A lone phenylalanine is the only aromatic residue in this site on a DUF4878 domain-containing protein from unclassified Bacteroides. Around it, helices and loops present a mixture of hydrophobic, polar and charged side chains.

The target reads: MAYKFVFLQITLIICISCGRSPENEVKSSTINFARAFYSLNFQEAKKYCISGTSPEFDYYVSNITQESIDALKKAGEVQVEILDININNESLSARVKCRVTNCLKINPIEGASIVEKQSEKIYNLKKSGKDWLIDLH

The starting minibinder, 85 residues long, reads: SYERRLLNNLAKALLMRAIELAQQGKSKEEIERHFNFVVELTKDDPELAKIYREKAEEQLKKDPKHAYYYEKLIEKLEEVIKKLQ

Computed backbone of the complex, before any changes:
């Protein structure tokens, strides 16, 4: 009994420390990107993207208004939940579905801003060097 | 605080974007709109206004070619800081 319990503890520790899990890295990059982006921390969000600059960032930043800020203040902090992860190890790509709480939306037609309590987002990632990064293309 | 962090995040993004637009030779109106929003976001917080004045002063030294924009931003932020004293 004591050997089996000690063996299970050692096995769990070894599995946790054995190396990088692509699933955990993809999950972490997606959470960090979405949390930063929807908290308007675009400098931080860019760290999790393959390219450091994107027309989507520029469009979003240029269309934020004081009304957008007031809405975010009322809604509270952004939360991100992973819903589904699909990794293709042959192409070194991934597709992640997540739910963003307090997601600021910019309406390009009306120019109005709303904060959705929850919004589902799909992100594509590629392995770039040692990291899994968001591909906004 | 959450609110201060939110204002700072956006003010930083607008400052960086305005600098990029200036370096790209975009219209004066577009560039100034971004800088003016930085002032608007920081107008009620003297600590933030001082941070962005310092950033503008640093940028003036790094990029004197576009001094017009940085000097105007500094002037407006100094007015904000004085008003809040």
């Amino acid at each position: 009994m004591a050997y089996k319990f000690v063996f299970l503890q050692i096995t769990l520790i070894i599995c946790i420390s054995c190396g990088r899990s692509p699933e955990n890295e993809v999950k972490s990059s997606t959470i960090n990107f979405a949390r930063a982006f929807y908290s308007l921390n675009f400098q931080e969000a860019k760290k999790y993207c393959i390219s450091g600059t994107s027309p989507e960032f520029d469009y979003y930043v240029s269309n934020i208004t004081q009304e957008s800020i007031d809405a975010l203040k009322k809604a509270g902090e952004v939360q991100v939940e992973i819903l589904d992860i699909n990794i293709n190890n042959e192409s070194l790509s991934a597709r992640v579905k997540c739910r963003v709480t307090n997601c600021l939306k910019i309406n390009p037609i009306e120019g109005a801003s709303i904060v959705e309590k929850q919004s589902e987002k799909i992100y594509n990632l590629k392995k770039s060097g040692k990291d899994w990064l968001i591909d906004l293309h | 605080s959450y609110e201060r962090r939110l204002l700072n995040n956006l003010a930083k993004a607008l400052l960086m974007r305005a600098i990029e637009l200036a370096q790209q030779g975009k219209s004066k109106e577009e560039i100034e709109r971004h800088f003016n929003f930085v002032v608007e976001l920081t107008k009620d917080d003297p600590e933030l206004a001082k941070i962005y004045r310092e950033k503008a002063e640093e940028q003036l030294k790094k990029d004197p070619k576009h001094a017009y924009y940085y000097e105007k931003l500094i002037e407006k932020l100094e007015e904000v800081i004085k008003k809040l004293q």

Every structure and binding verdict here is a prediction from a modelled interface, not a measurement.

That phenylalanine is the target's Phe42, and it meets Ala13 in the binder's first helix. This helix makes most of the contacts, with the second adding His34 and Phe37. We compare each variant with the incumbent, the best design so far.

## Positions 7, 10 and 14

True or false: swapping Leu7 to Trp, Leu10 to Met and Leu14 to Trp is predicted to favor binding. False; it is predicted to disfavor it.

In the incumbent, Leu10 rests against the target's Ile64 and Ile69, while Leu7 and Leu14 graze Ile69 and Val61. The variant has no reliable placement. Two tryptophans may be too bulky, but we cannot separate the swaps.

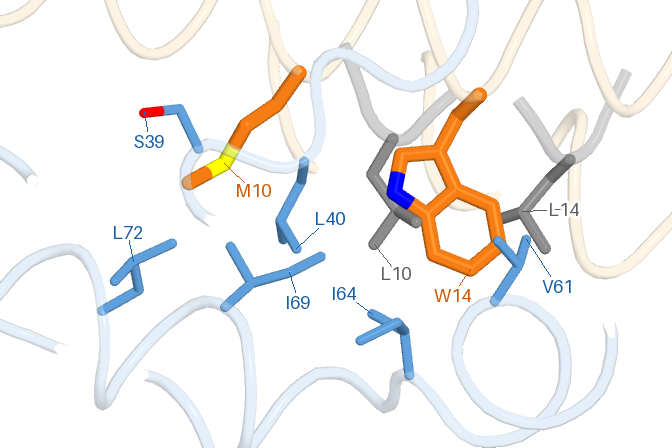
Leu10 to Met and Leu14 to Trp near Val61, Ile64 and Ile69, with old side chains gray, new ones orange and target residues blue. These views use one predicted model apiece and draw its polar contacts as dashes; only those that persist from model to model count as bonds in the text.

## Positions 2 and 17

Do Tyr2 to Asp and Arg17 to Lys improve predicted binding? No, they make it worse.

Tyr2 lies against the target's Gly76 and Glu77, hydrogen bonding to the Gly76 backbone, and Arg17 forms a salt bridge with Asp58. The variant's position is uncertain. Lysine keeps the charge, but aspartate removes a ring and could repel Glu77.

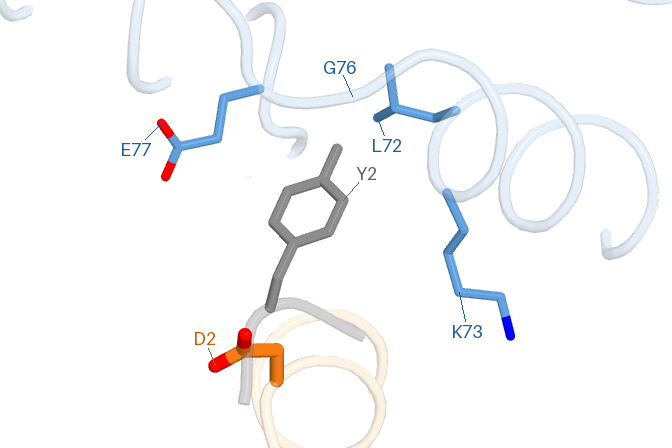
Tyr2 to Asp beside the target's Lys73, Gly76 and Glu77.

## Positions 3, 9 and 37

What is the verdict on Glu3 to Arg, Asn9 to Asp and Phe37 to Ala: tighter, looser or the same predicted binding? Looser.

The original residues touch the target's Lys73, Ser39 to Asn41, and Thr65, respectively. No convincing complex emerges for the variant. Arginine might repel Lys73, and aspartate cannot donate the hydrogen bond that Asn9 makes to the Ser39 backbone.

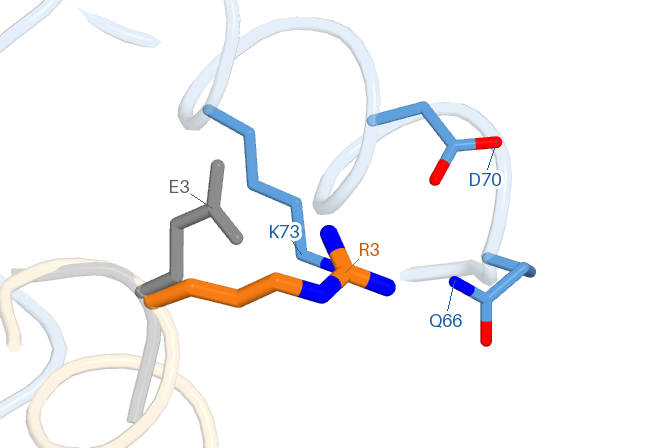
Glu3 to Arg, laid onto the earlier pose, near the target's Asp70 and Lys73.

## Position 37

True or false: Phe37 to Lys should favor binding in the model. True, by a wide margin, and this variant becomes the incumbent.

The ring leaned on the target's Thr65; lysine instead hydrogen bonds to the backbone of Ser62. A flexible donor plausibly suits this polar edge better. The binder's Leu6 also gains contacts with Ser39 and Ile69, so the benefit may extend along the interface.

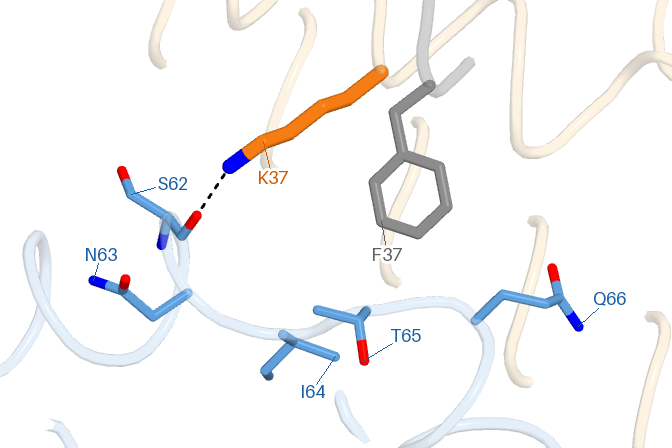
Phe37 to Lys beside the target's Ser62, Ile64 and Thr65.

## Positions 12 and 16

Do Lys12 to Thr and Met16 to Ser improve predicted binding? No, they are roughly neutral, so the incumbent stays.

Both long side chains of the first helix touch the target's Gln43. Threonine keeps that contact and serine only brushes it, suggesting that length matters little here.

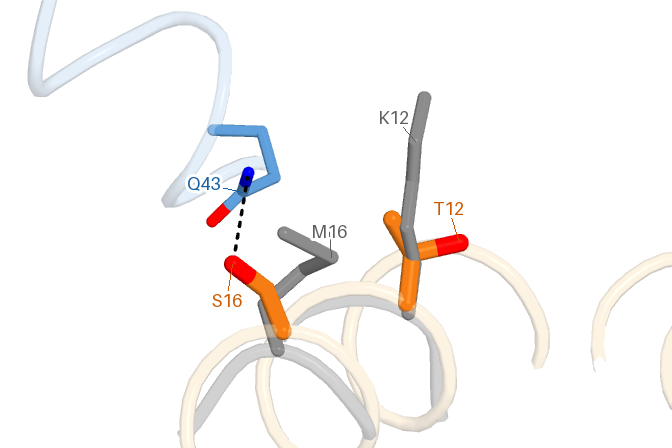
Lys12 to Thr and Met16 to Ser beside the target's Gln43.

## Positions 3 and 5

Tighter, looser or the same: what is predicted for Glu3 to Leu with Arg5 to Tyr? About the same, and neither is kept.

Glu3 and Arg5 form salt bridges with the target's Lys73 and Glu77. Both vanish, as does Tyr2's hydrogen bond, though leucine still touches Lys73. Perhaps these bridges contribute little, or removing Glu3's charge from beside the target's Asp70 compensates.

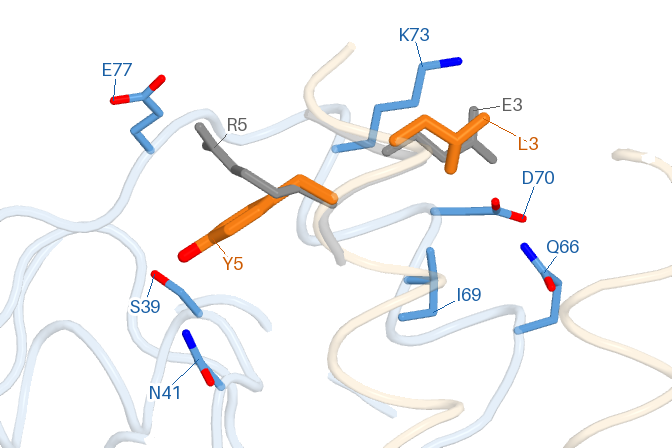
Glu3 to Leu and Arg5 to Tyr near the target's Asp70, Lys73 and Glu77.

## Position 9

True or false: Asn9 to Ile is expected to favor binding. False; predicted binding is far worse.

Asn9 nestles against the target's Leu40 and Asn41 while hydrogen bonding to the Ser39 backbone. Isoleucine's branched hydrocarbon cannot make that bond, and the model no longer places the binder confidently. This single swap suggests that the amide is an anchor.

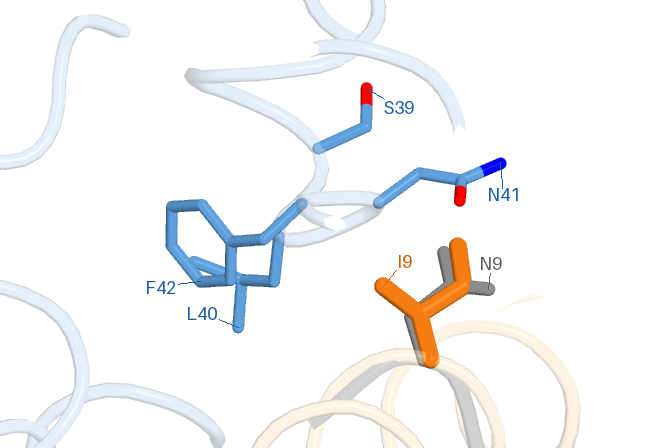
Asn9 to Ile, laid onto the earlier pose, beside the target's Ser39, Leu40 and Asn41.

## Positions 6 and 9

Does Leu6 to Tyr, together with Asn9 to Ile, improve predicted binding? No, it makes it much worse.

Leu6 sits among the target's Ser39, Leu40, Ile69 and Leu72, and the variant finds no dependable fit. Tyrosine could crowd that space, but Ile9 alone already causes a large loss, so we cannot judge it.

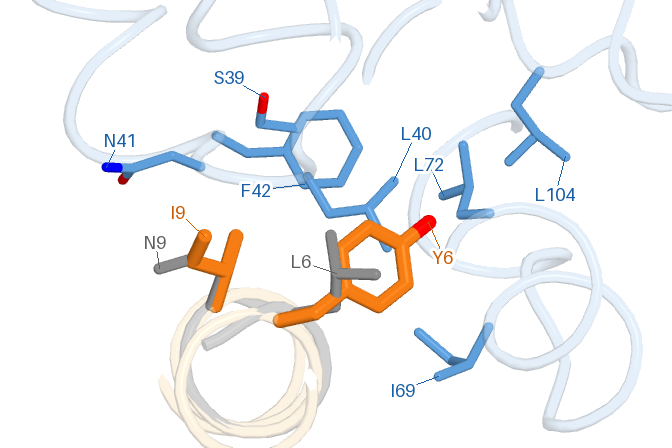
Leu6 to Tyr and Asn9 to Ile, laid onto the earlier pose, near the target's Ser39, Leu40, Ile69 and Leu72.

## Positions 6 and 13

What verdict does the model give Leu6 to His with Ala13 to Leu: tighter, looser or the same? Much looser.

Histidine puts a polar ring in Leu6's largely hydrophobic niche, while leucine adds bulk where Ala13 meets the target's Phe42. Either could be responsible, and with the variant's placement unresolved we cannot say which.

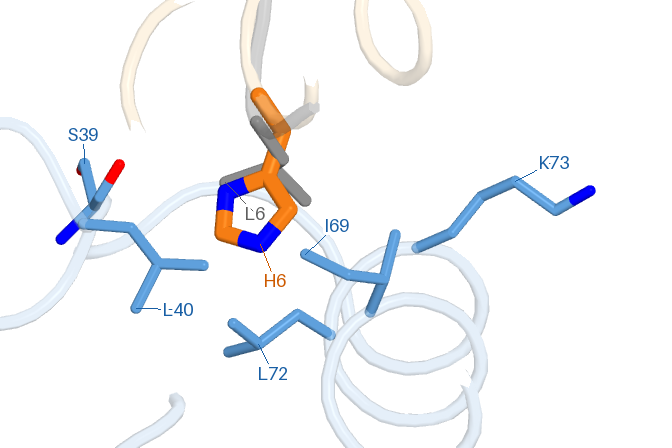
Leu6 to His, laid onto the earlier pose, among the target's Leu40, Ile69 and Leu72.

## Positions 14 and 19

True or false: Leu14 to Phe with Ile19 to Ala is predicted to favor binding. True, and both swaps carry forward.

Leu14 only skims the target's Val61 and Ser62, whereas phenylalanine presses against Val61. The binder's Leu10 also reaches Phe42, although His34 and Lys37 lose their hydrogen bonds to Ser62. Position 19 has no steady target contact, so the ring is the likelier cause, though untested alone.

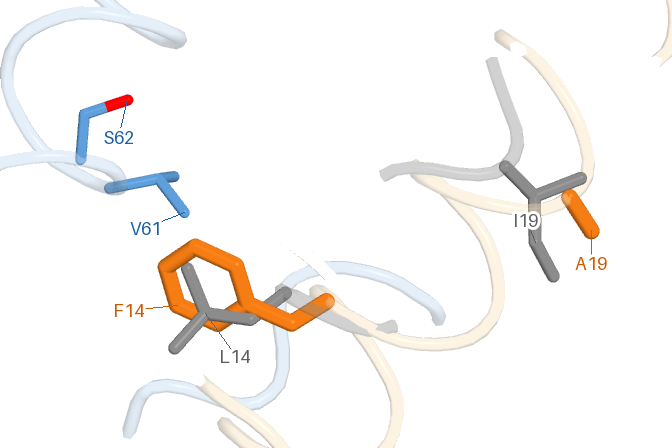
Leu14 to Phe and Ile19 to Ala, with the target's Val61 and Ser62.

## Positions 10, 12 and 31

Do Leu10 to Ala, Lys12 to Gln and Ile31 to Val improve predicted binding? Yes, and all three join the incumbent.

Alanine gives up Leu10's close contact with the target's Phe42 and Ile64. Gln12 just brushes Gln43, and position 31, in the second helix, makes no lasting target contact. Yet the binder's Phe14 now reaches Ile64, and Arg17 settles against Asp58. Trimming position 10 may make room for the ring, though no swap is isolated.

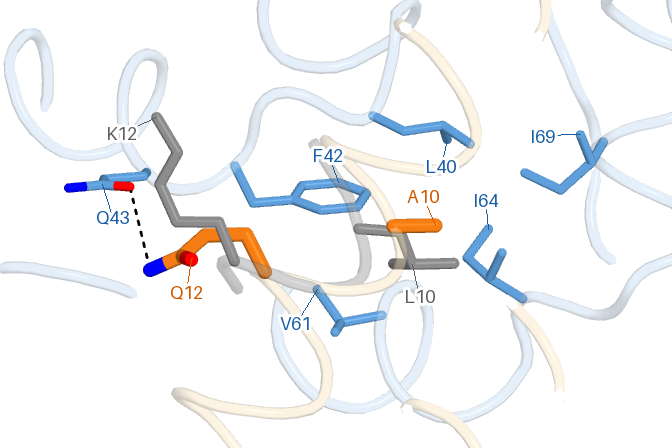
Leu10 to Ala and Lys12 to Gln near the target's Phe42, Gln43 and Ile64.

## Position 34

Is predicted binding tighter, looser or the same with His34 to Tyr? Looser.

In the incumbent, His34 again hydrogen bonds to the target's Ser62. Tyrosine keeps touching the serine but loses the bond, and the binder's Phe14 loses its Ser62 contact too. The longer side chain probably misplaces its polar group.

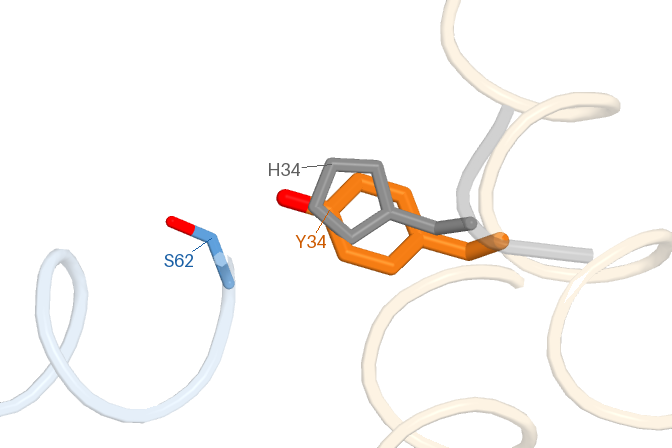
His34 to Tyr beside the target's Ser62.

## Positions 3 and 35

True or false: Glu3 to Ala with Phe35 to Leu should favor binding in the model. False; it disfavors it.

Alanine still touches the target's Lys73, without the salt bridge. The binder's Tyr2 loses contact with Lys73, and Leu6 with Ile69. The Leu3 variant lost the same bridge harmlessly, so that is an incomplete explanation. Position 35 has no steady target contact but might support the fold.

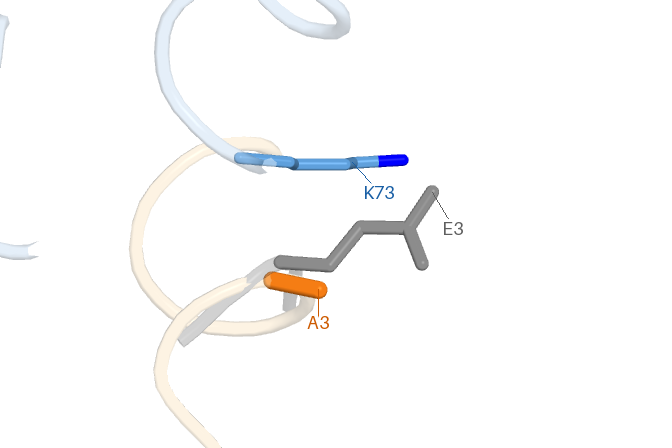
Glu3 to Ala beside the target's Lys73.

## Positions 3, 5 and 6

Do Glu3 to Asp, Arg5 to Gly and Leu6 to Pro improve predicted binding? No, they make it far worse.

The swaps alter both residues bridging to the target's Lys73 and Glu77 and remove the leucine beside Leu40 and Leu72. No trustworthy complex results. Glycine and proline both destabilize helices, so this turn may unravel.

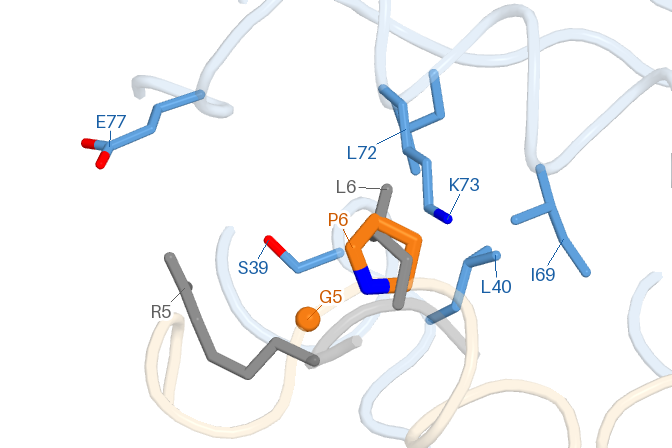
Arg5 to Gly and Leu6 to Pro near the target's Leu40, Leu72 and Glu77.

## Position 7

What is the predicted verdict on Leu7 to Glu: tighter, looser or the same? Far looser.

Leu7 covers the target's Ile69. Glutamate turns to Lys73 and forms a salt bridge, while the binder's Glu3 loses its own bridge and Leu6 loses Ile69. New hydrogen bonds from Tyr2 and Arg17 do not make up the difference. Hydrophobic cover on Ile69 appears worth more than this ion pair.

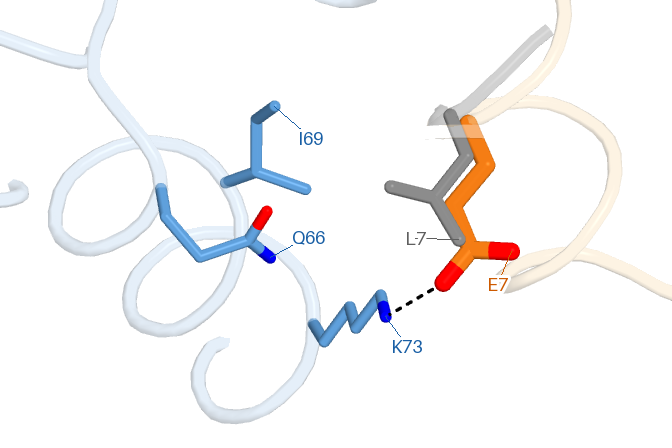
Leu7 to Glu between the target's Ile69 and Lys73.

## Positions 2, 10 and 14

True or false: Tyr2 to Asp, Ala10 to Arg and Phe14 to Leu are predicted to favor binding. False; predicted binding drops sharply.

One ring leaves the target's Gly76 and Glu77, another leaves Ser62 and Ile64, and a long cation replaces the alanine facing Leu40, Ile64 and Ile69. Any of these could contribute, and the model cannot settle on a placement.

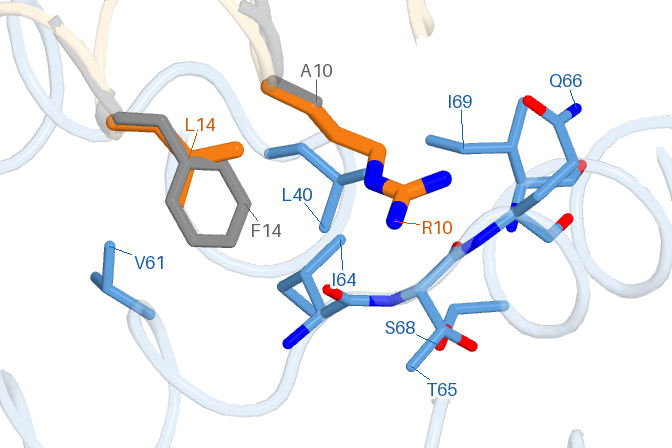
Ala10 to Arg and Phe14 to Leu, laid onto the earlier pose, near the target's Leu40, Val61, Ile64 and Ile69.

## What the target asks of a binder

The best design carries Ala10, Gln12, Phe14, Ala19, Val31 and Lys37. Its modelled interface is confident, and its predicted binding is far better than the start's.

Its sequence is: SYERRLLNNAAQAFLMRAAELAQQGKSKEEVERHFNKVVELTKDDPELAKIYREKAEEQLKKDPKHAYYYEKLIEKLEEVIKKLQ

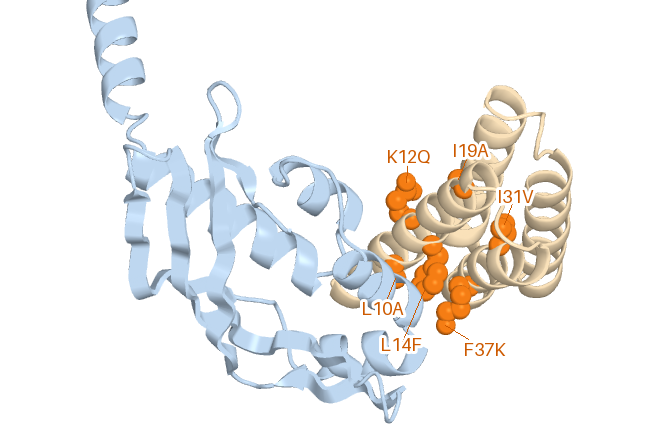
The final complex, with the target pale blue, the binder pale orange and side chains that differ from the start as orange spheres.

The predictions favor a first helix that lays Leu6 and Leu7 over the target's Leu40, Ile69 and Leu72 and offers Asn9's amide to the Ser39 backbone. From the second helix, they favor His34 bonding to Ser62 and Lys37 reaching the target's backbone, finally at Ile64. Single swaps support the choices at 7, 9, 34 and 37.

Grouped swaps suggest, less firmly, alanines at 10 and 13, phenylalanine at 14 against Ile64, Tyr2 beside Gly76 and Arg17 paired with Asp58. Binder positions 12 and 16 look tolerant, and the salt bridges from 3 and 5 can be replaceable.

The predictions argue against an acid at 7, isoleucine at 9 and tyrosine at 34. More tentatively, they warn against an acid at 2, bulk at 10 or 13, and helix breakers near Leu6.